# Substitutions in a minibinder against a glutaredoxin domain-containing protein

The target is a glutaredoxin domain-containing protein from Eubacteriales.

Target sequence: MKVIMYGTLICEDCVEALKVLEEKKIDVDFRDFNEKTENIKGFLKYRDELAMFDEIKKENKIGIPCFVLEDETITLDVEEVMKKAECE

Starting binder sequence: SSSSSFFFLSKANAAIILSFFNVIEEEFYRKIDEPTEEARELFEKIKELLQEKGKEEVSSEVFDLLRDLLRAIERGDAEEVIKVLKAIIEALED

A model of the two together, with the target as the first chain:
């Protein structure tokens, strides 16, 4: 299973998510914000458009790591990613 | 277990925002041949403010401003870049 992850290695949650997903042999396409602005723009498009981020903004959170699954499902929960991988 | 106790999503802290800002700044200098001294000073001021804050929480409103900044850079709208940079400073000093 392949998953896109938006984030940065400065974020501890992103680092731990990568470790967990790598242990599960999940293929992670890491869209690192520190690499190029296209990755930032890609994430902000979701953050601006999706209601799931309304609560994130109220809590003064960034919303990373952010996962985009092969079926285009978007989730902030690494456990949801792992559950999908188990069903493959 | 169905518990989602792995991690709480990170608060908007200045270190993470600074990393975004550095990448956007690189894009600004790549796209703009002769940036004004005013723009240079505003970019430096914002980096100083974010560095001073370290891992302190900042308003997530700053992300909306980073989006606006990136869009202004992509359009080559130098006046809008300056306006957004000033708004970022206001959000950080608030």
């Amino acid at each position: 299973m392949k998953v896109i992850m938006y984030g940065t290695l400065i974020c501890e949650d992103c680092v731990e998510a990568l470790k967990v997903l790598e242990e599960k042999k999940i293929d992670v396409d890491f869209r690192d914000f520190n690499e190029k602005t296209e990755n930032i723009k890609g994430f902000l498009k979701y953050r601006d458009e999706l209601a799931m981020f309304d609560e994130i903004k109220k809590e003064n959170k960034i919303g990373i790591p952010c996962f985009v699954l092969e079926d285009e499902t978007i989730t902030l929960d690494v456990e949801e990613v792992m559950k999908k991988a188990e069903c493959e | 277990s169905s518990s989602s106790s792995f991690f709480f999503l990170s608060k908007a802290n200045a270190a993470i925002i600074l990393s975004f800002f550095n990448v956007i700044e690189e894009e600004f200098y790549r796209k703009i041949d002769e940036p004004t001294e005013e723009a240079r000073e505003l970019f430096e001021k914002i980096k100083e403010l974010l560095q001073e804050k370290g891992k302190e929480e900042v308003s997530s409103e700053v992300f909306d401003l980073l989006r606006d900044l990136l869009r202004a850079i992509e359009r080559g709208d130098a006046e809008e870049v300056i306006k957004v940079l000033k708004a970022i400073i206001e959000a950080l000093e608030d």

All structures and outcomes here are computed predictions, untested by experiment.

## F20M

Binder F20, in helix 1, rests against target F33 and I40. How does methionine fare there?

The mutant ranks higher and becomes the best design so far. M20 touches the same residues, so its flexible side chain may simply fit this hydrophobic patch better than a rigid ring.

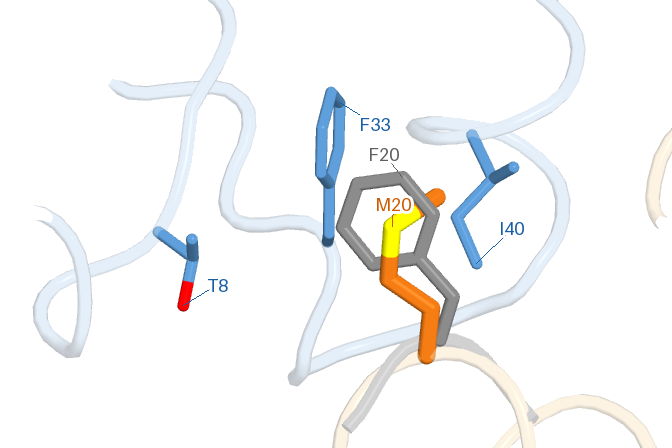
F20M beside target T8, F33 and I40, with the old side chain gray, the new one orange and target residues blue. Throughout, dashed lines are the polar contacts of just the one model drawn; the discussion ignores those that don't recur across predictions.

## D64N

In helix 3, binder D64 forms a salt bridge with target R47 but lies near the target's negative D48. What if its charge is removed?

The rank hardly moves, and D64 stays. N64 only grazes R47; losing an attraction and a repulsion together may even out.

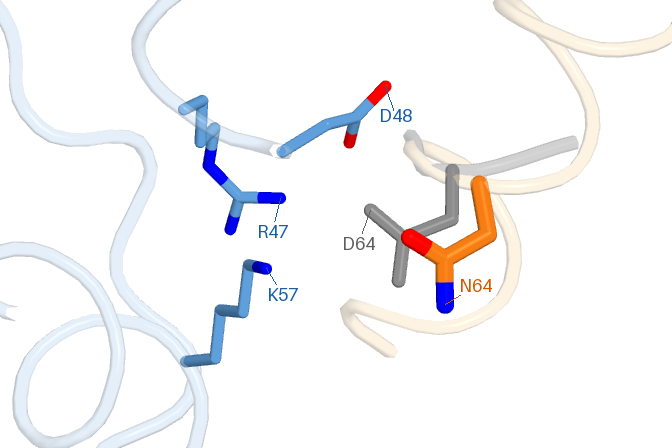
D64N with target R47, D48 and K57.

## F8A+L9N

In the binder's N-terminal loop, F8 touches target D77, and L9 touches target K61 and L76. What do alanine and asparagine do here?

The mutant ranks about level and is set aside. A8 meets L76 and N9 keeps K61, suggesting that neither large hydrophobic side chain is essential.

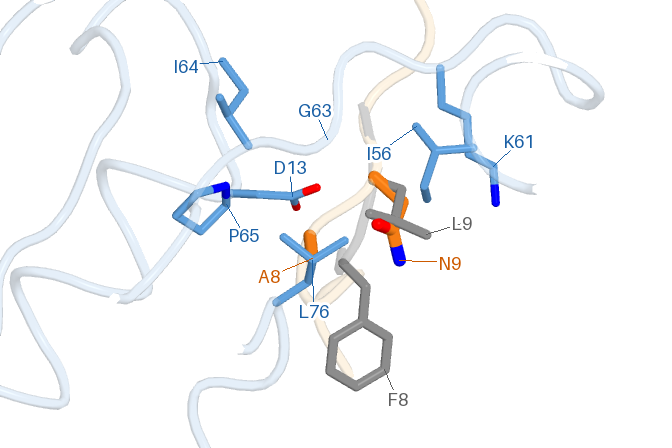
F8A+L9N near target K61, I64 and L76.

## L9W+A15Q+I24R

Binder L9 lies against target K61 and L76, while in helix 1, A15 brushes target I10 and I24 brushes target T37 and I40. What if all three grow?

This mutant ranks far lower and is dropped. W9 adds target I56, Q15 meets I10 and R24 meets I40, but binder L70 loses I40 and binder K11 loses its hydrogen bond to target E59. A charge beside hydrophobic I40 may be costly, though no substitution is isolated.

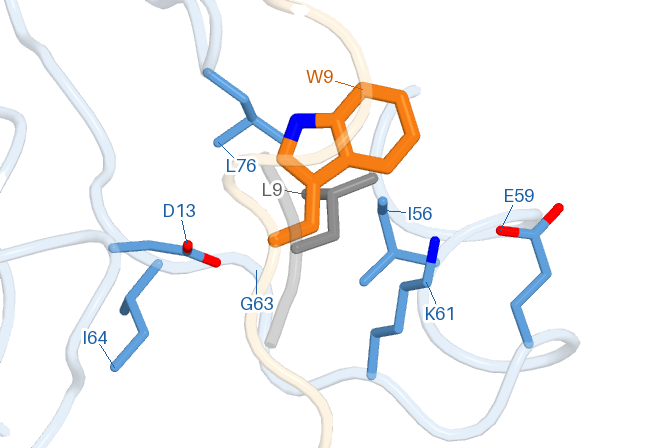
L9W near target I56, K61 and L76.

## F6Y+L9Q+L70Y

Binder loop residue F6 touches target V20, V78 and E79; L9 touches target K61 and L76; and L70, in helix 3, touches target T37 and I40. How do more polar replacements compare?

They rank lower and are not kept. Q9 gains hydrogen bonds to the target backbone at I64 and L76, but Y6 has no lasting contact and Y70 shifts to target K41. Lost hydrophobic packing may outweigh the new bonds.

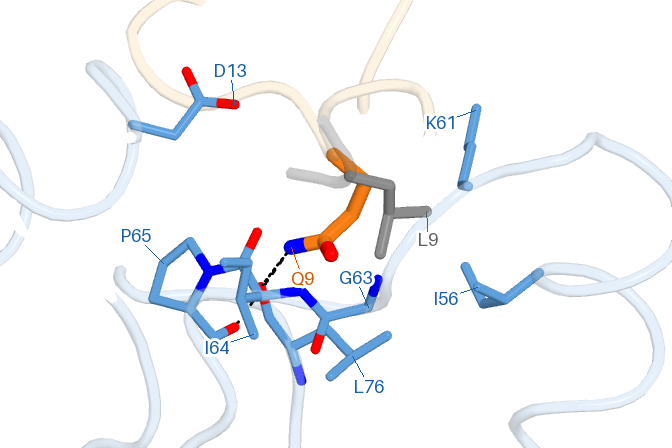
L9Q near target K61, G63, I64 and L76.

## S60Y

Binder S60, in helix 3, sits against target N60 and hydrogen-bonds to it through both backbone and side chain. What does tyrosine change?

Little in rank, so serine remains. Y60 retains the packing and backbone bond, which suggests the side-chain bond is dispensable.

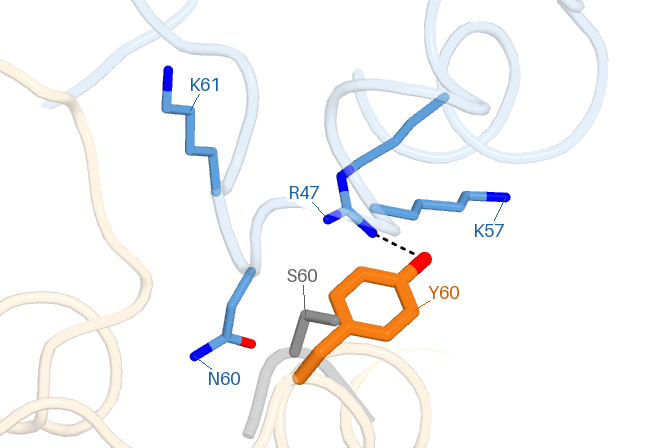
S60Y with target R47, K57, N60 and K61.

## M20F+E57P+E74D

Binder M20 touches target F33 and I40, loop residue E57 hydrogen-bonds to target N60, and E74 in helix 3 forms a salt bridge with target K41. What follows from replacing all three?

A lower rank, leaving the best design so far unchanged. F20 trades I40 for target I62, P57 loses N60, and D74 keeps the salt bridge. Undoing the earlier gain at position 20 plausibly contributes.

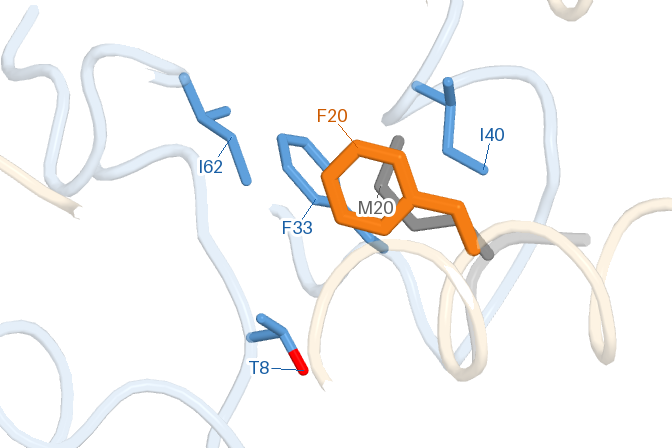
M20F with target T8, F33, I40 and I62.

## F6M

How does the design respond when binder F6, lying against target V20, V78 and E79, becomes methionine?

It ranks about the same, and F6 stays. M6 finds no stable partner, so these loop contacts probably count for little.

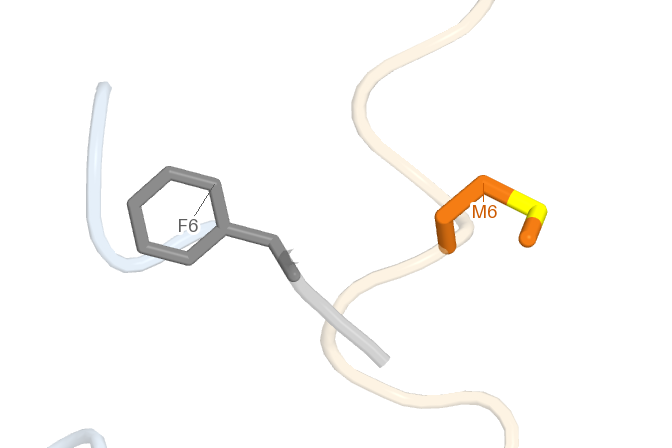
F6M, with the old binder overlaid on the new pose.

## L9F

What if an aromatic ring replaces binder L9, next to target K61 and L76?

The ranking is essentially unchanged, and leucine is retained. F9 only skims target C11, E12 and D13, again suggesting that leucine's packing is optional.

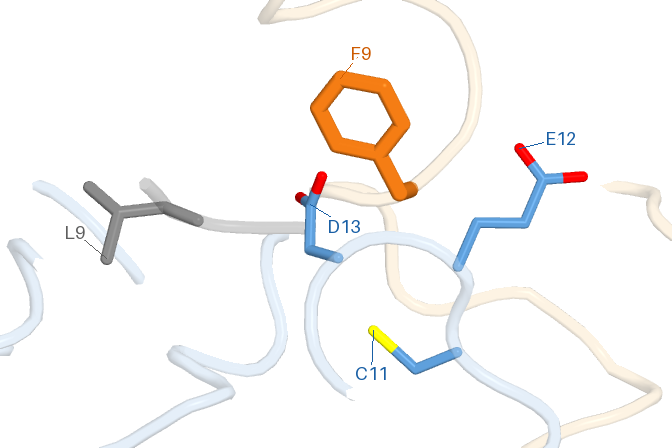
L9F near target C11, E12 and D13, with the old binder overlaid on the new pose.

## L9N+K11S+E57P

Binder L9 touches target K61 and L76, nearby K11 touches K61 and bonds to the backbone of target E59, and binder E57 bonds to target N60. How do these loop substitutions fare together?

They roughly tie with the best design so far and are not adopted. N9 makes a backbone hydrogen bond to target D13, while S11 and P57 make only glancing contact. The original side chains appear replaceable.

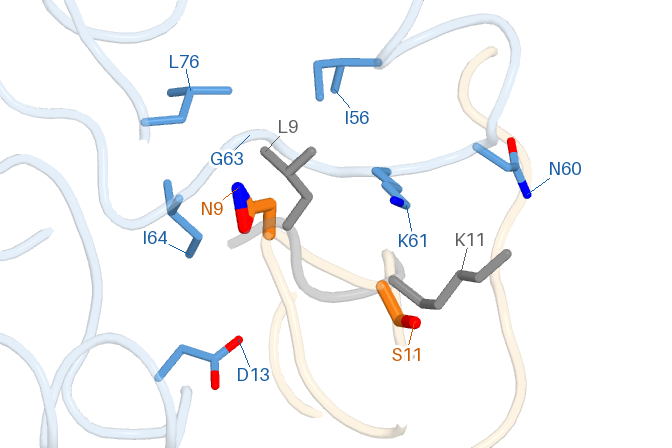
L9N+K11S near target D13, N60 and K61.

## E27A

Binder E27, in helix 1, leans on target T37. What happens when it is trimmed to alanine?

The rank holds steady, and E27 stays. A27 scarcely reaches T37, so this contact seems minor.

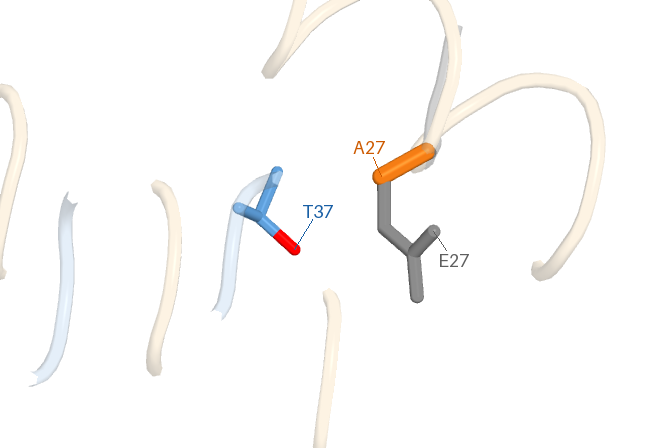
E27A beside target T37.

## K11R+L70R

Binder K11 contacts target E59 and K61, and binder L70 rests on target T37 and I40. How does arginine do at both positions?

The mutant ranks far lower and is discarded. R11 loses the hydrogen bond to E59, and R70 lies against target K41. Since that bond is lost harmlessly in the mutant carrying K11S, the likelier cause is position 70, where charge repulsion replaces hydrophobic packing.

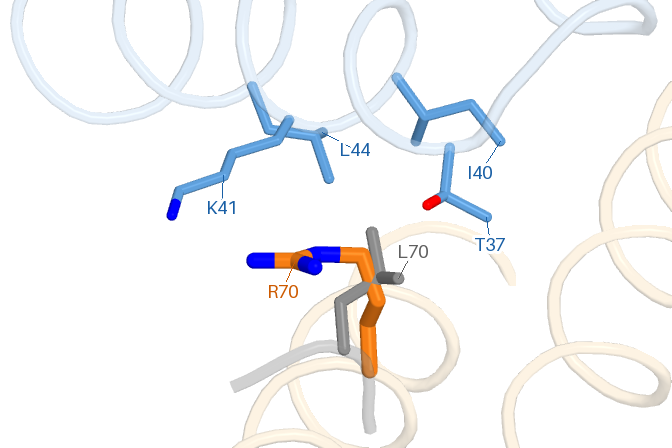
L70R with target T37, I40, K41 and L44.

## F63S

Binder F63, in helix 3, nestles among target F43, L44, R47 and I62. What does serine do in its place?

It ranks far lower, so F63 remains. S63 makes no lasting contact, the binder shifts, and hydrogen bonds to target E59, N60 and I62 are lost. This largely hydrophobic patch probably needs a nonpolar partner to hold the binder in position.

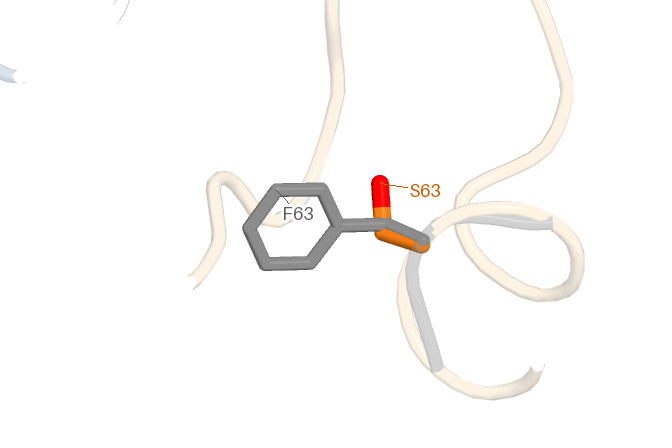
F63S, with the old binder overlaid on the new pose.

## F8R+S19D+E74D

Binder F8 touches target D77, S19 in helix 1 hydrogen-bonds to target N34, and E74 pairs with target K41. Where does this combination land?

It ranks higher, and all three substitutions carry forward. The R8 backbone bonds to target K61, and D74 keeps the salt bridge. D19 bonds to target T8 and N34 and touches target I10, although it nears the target's negative D32. Its richer network may explain the gain, but the substitutions are not tested separately.

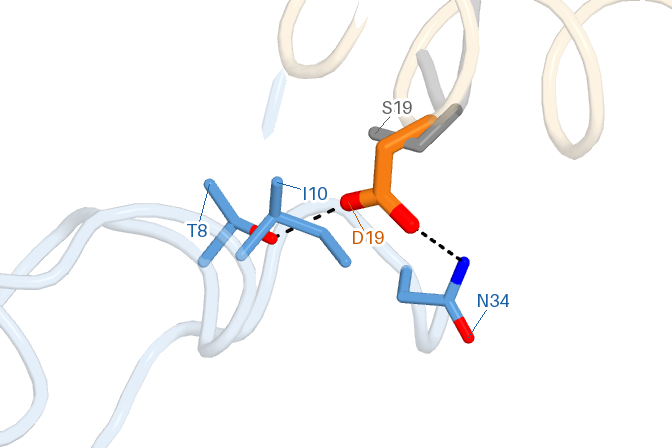
S19D with target T8, I10 and N34.

## A12L+D64M+R71K

Binder loop residue A12 shares a backbone hydrogen bond with target N60, while in helix 3, D64 pairs with target R47 and R71 grazes target D48. What comes of changing them together?

No real change in rank, and none is kept. L12 retains the bond and adds packing against target N60 and I62, while M64 and K71 lack steady contacts. Gains and losses may cancel.

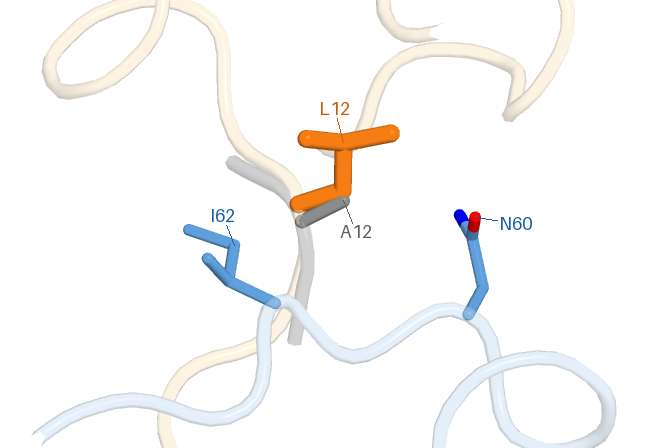
A12L with target N60 and I62.

## K11E

Binder K11 hydrogen-bonds to the backbone of target E59. What if its charge is reversed?

The mutant ranks about level, and lysine stays. E11 only brushes target N60, K61 and I62, so neither the bond nor the positive charge seems necessary.

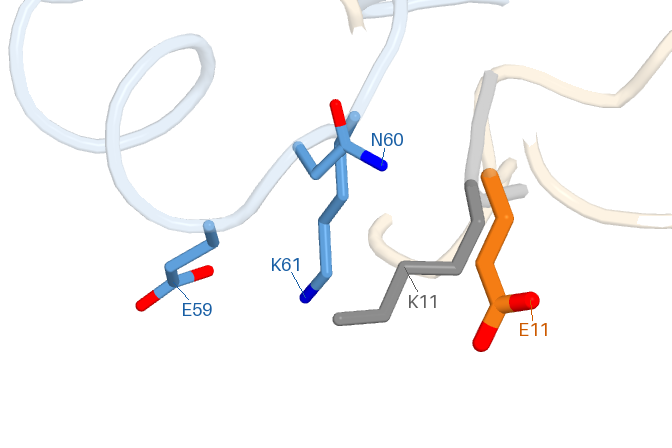
K11E with target E59, N60 and K61.

## L9Q

Binder L9 now touches target L76 and bonds through its backbone to target D13. How does glutamine fare on its own?

It ranks much the same and is not adopted. Q9 lies against target I56, K61, G63, I64 and L76 and bonds to the backbone of G63 and I64. The contacts do not explain why no gain follows.

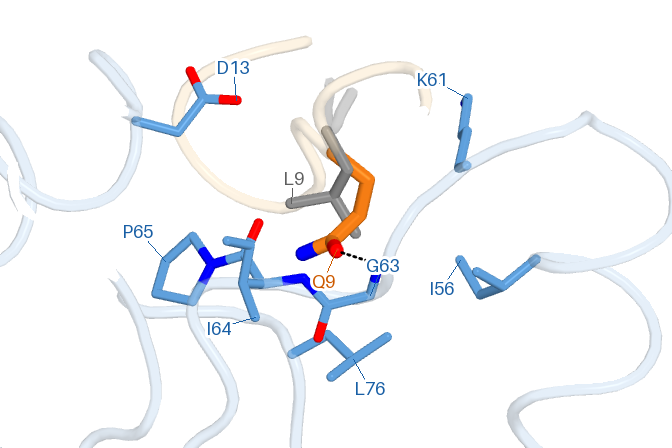
L9Q near target I56, G63, I64 and L76.

## I16F+E57Y+F63Y

Binder I16, in helix 1, touches target I10, C11 and I62; E57 bonds to target N60; and F63 touches target F43, L44, R47 and I62. What is the effect of larger, aromatic replacements?

The mutant ranks far lower and is dropped. F16 keeps the same partners, Y57 loses the bond, and Y63 loses F43 and L44. Crowding around I62 or a hydroxyl in a hydrophobic patch could be responsible, but the effects cannot be separated.

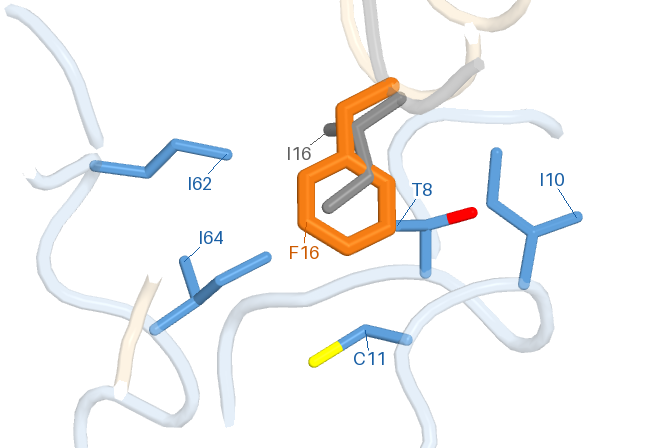
I16F near target I10, C11 and I62.

## V23A+F63V

Binder V23, in helix 1, touches target N34, K36 and T37, while F63 meets target F43, L44, R47 and I62. What if both shrink?

The pair ranks far higher and is kept. A23 only skims the target, and V63 retains R47 and I62. Binder K11 and A12 gain packing on target N60 and I62 respectively, though binder S10 loses its backbone bond to I62. Smaller nonpolar side chains may let the binder seat better, but neither substitution can take sole credit.

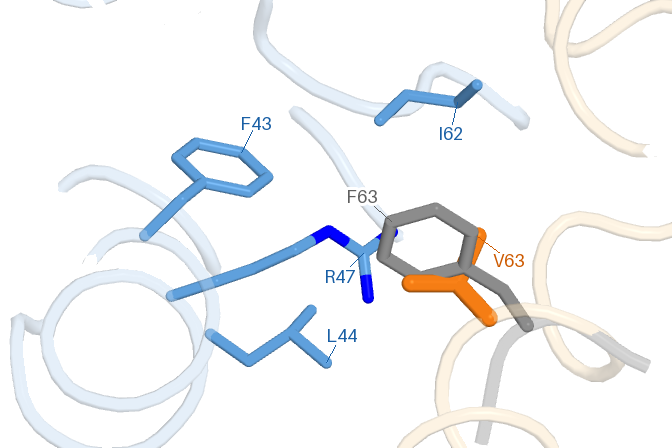
F63V with target F43, L44, R47 and I62.

## The final design

The best design overall carries F8R+S19D+F20M+V23A+F63V+E74D. It ranks far higher than the start, and its interface is predicted with confidence.

Final binder sequence: SSSSSFFRLSKANAAIILDMFNAIEEEFYRKIDEPTEEARELFEKIKELLQEKGKEEVSSEVVDLLRDLLRAIDRGDAEEVIKVLKAIIEALED

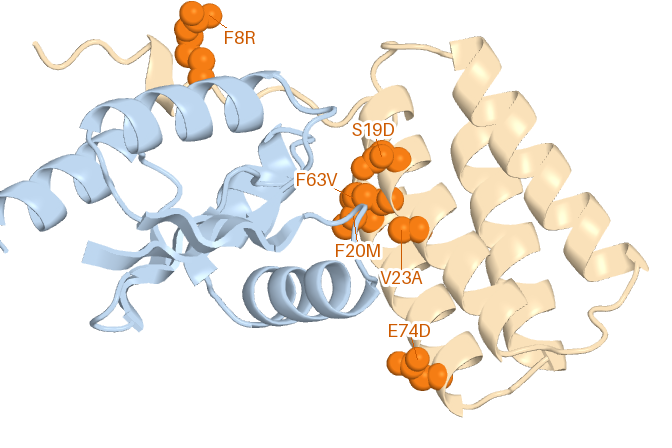
The final complex, with the target pale blue, the binder pale orange and side chains that differ from the start as orange spheres.

## What this target wants from a binder

The predictions favor moderately sized nonpolar side chains at the core: binder I16 against target I10, C11 and I62; M20 against target F33 and I40; V63 against target R47 and I62; and L70 against target T37, I40 and K41. Valine at 63 is favored in combination with a small alanine at 23.

Around that core, the favored design has polar partners. Binder D19 bonds to target T8 and N34, binder R67 and D74 pair with target D48 and K41 respectively, and the backbones of binder A12, V58 and S60 hold target N60. Binder positions 6, 9, 11, 27, 60 and 64 each accept a lone substitution with little effect, and added contacts do not by themselves raise the rank.

The predictions argue most directly against serine at binder position 63. With less certainty, because these come in combinations, they also disfavor arginine or tyrosine at 70, larger aromatics at 16 and 63, and bulky polar residues at 15 and 24.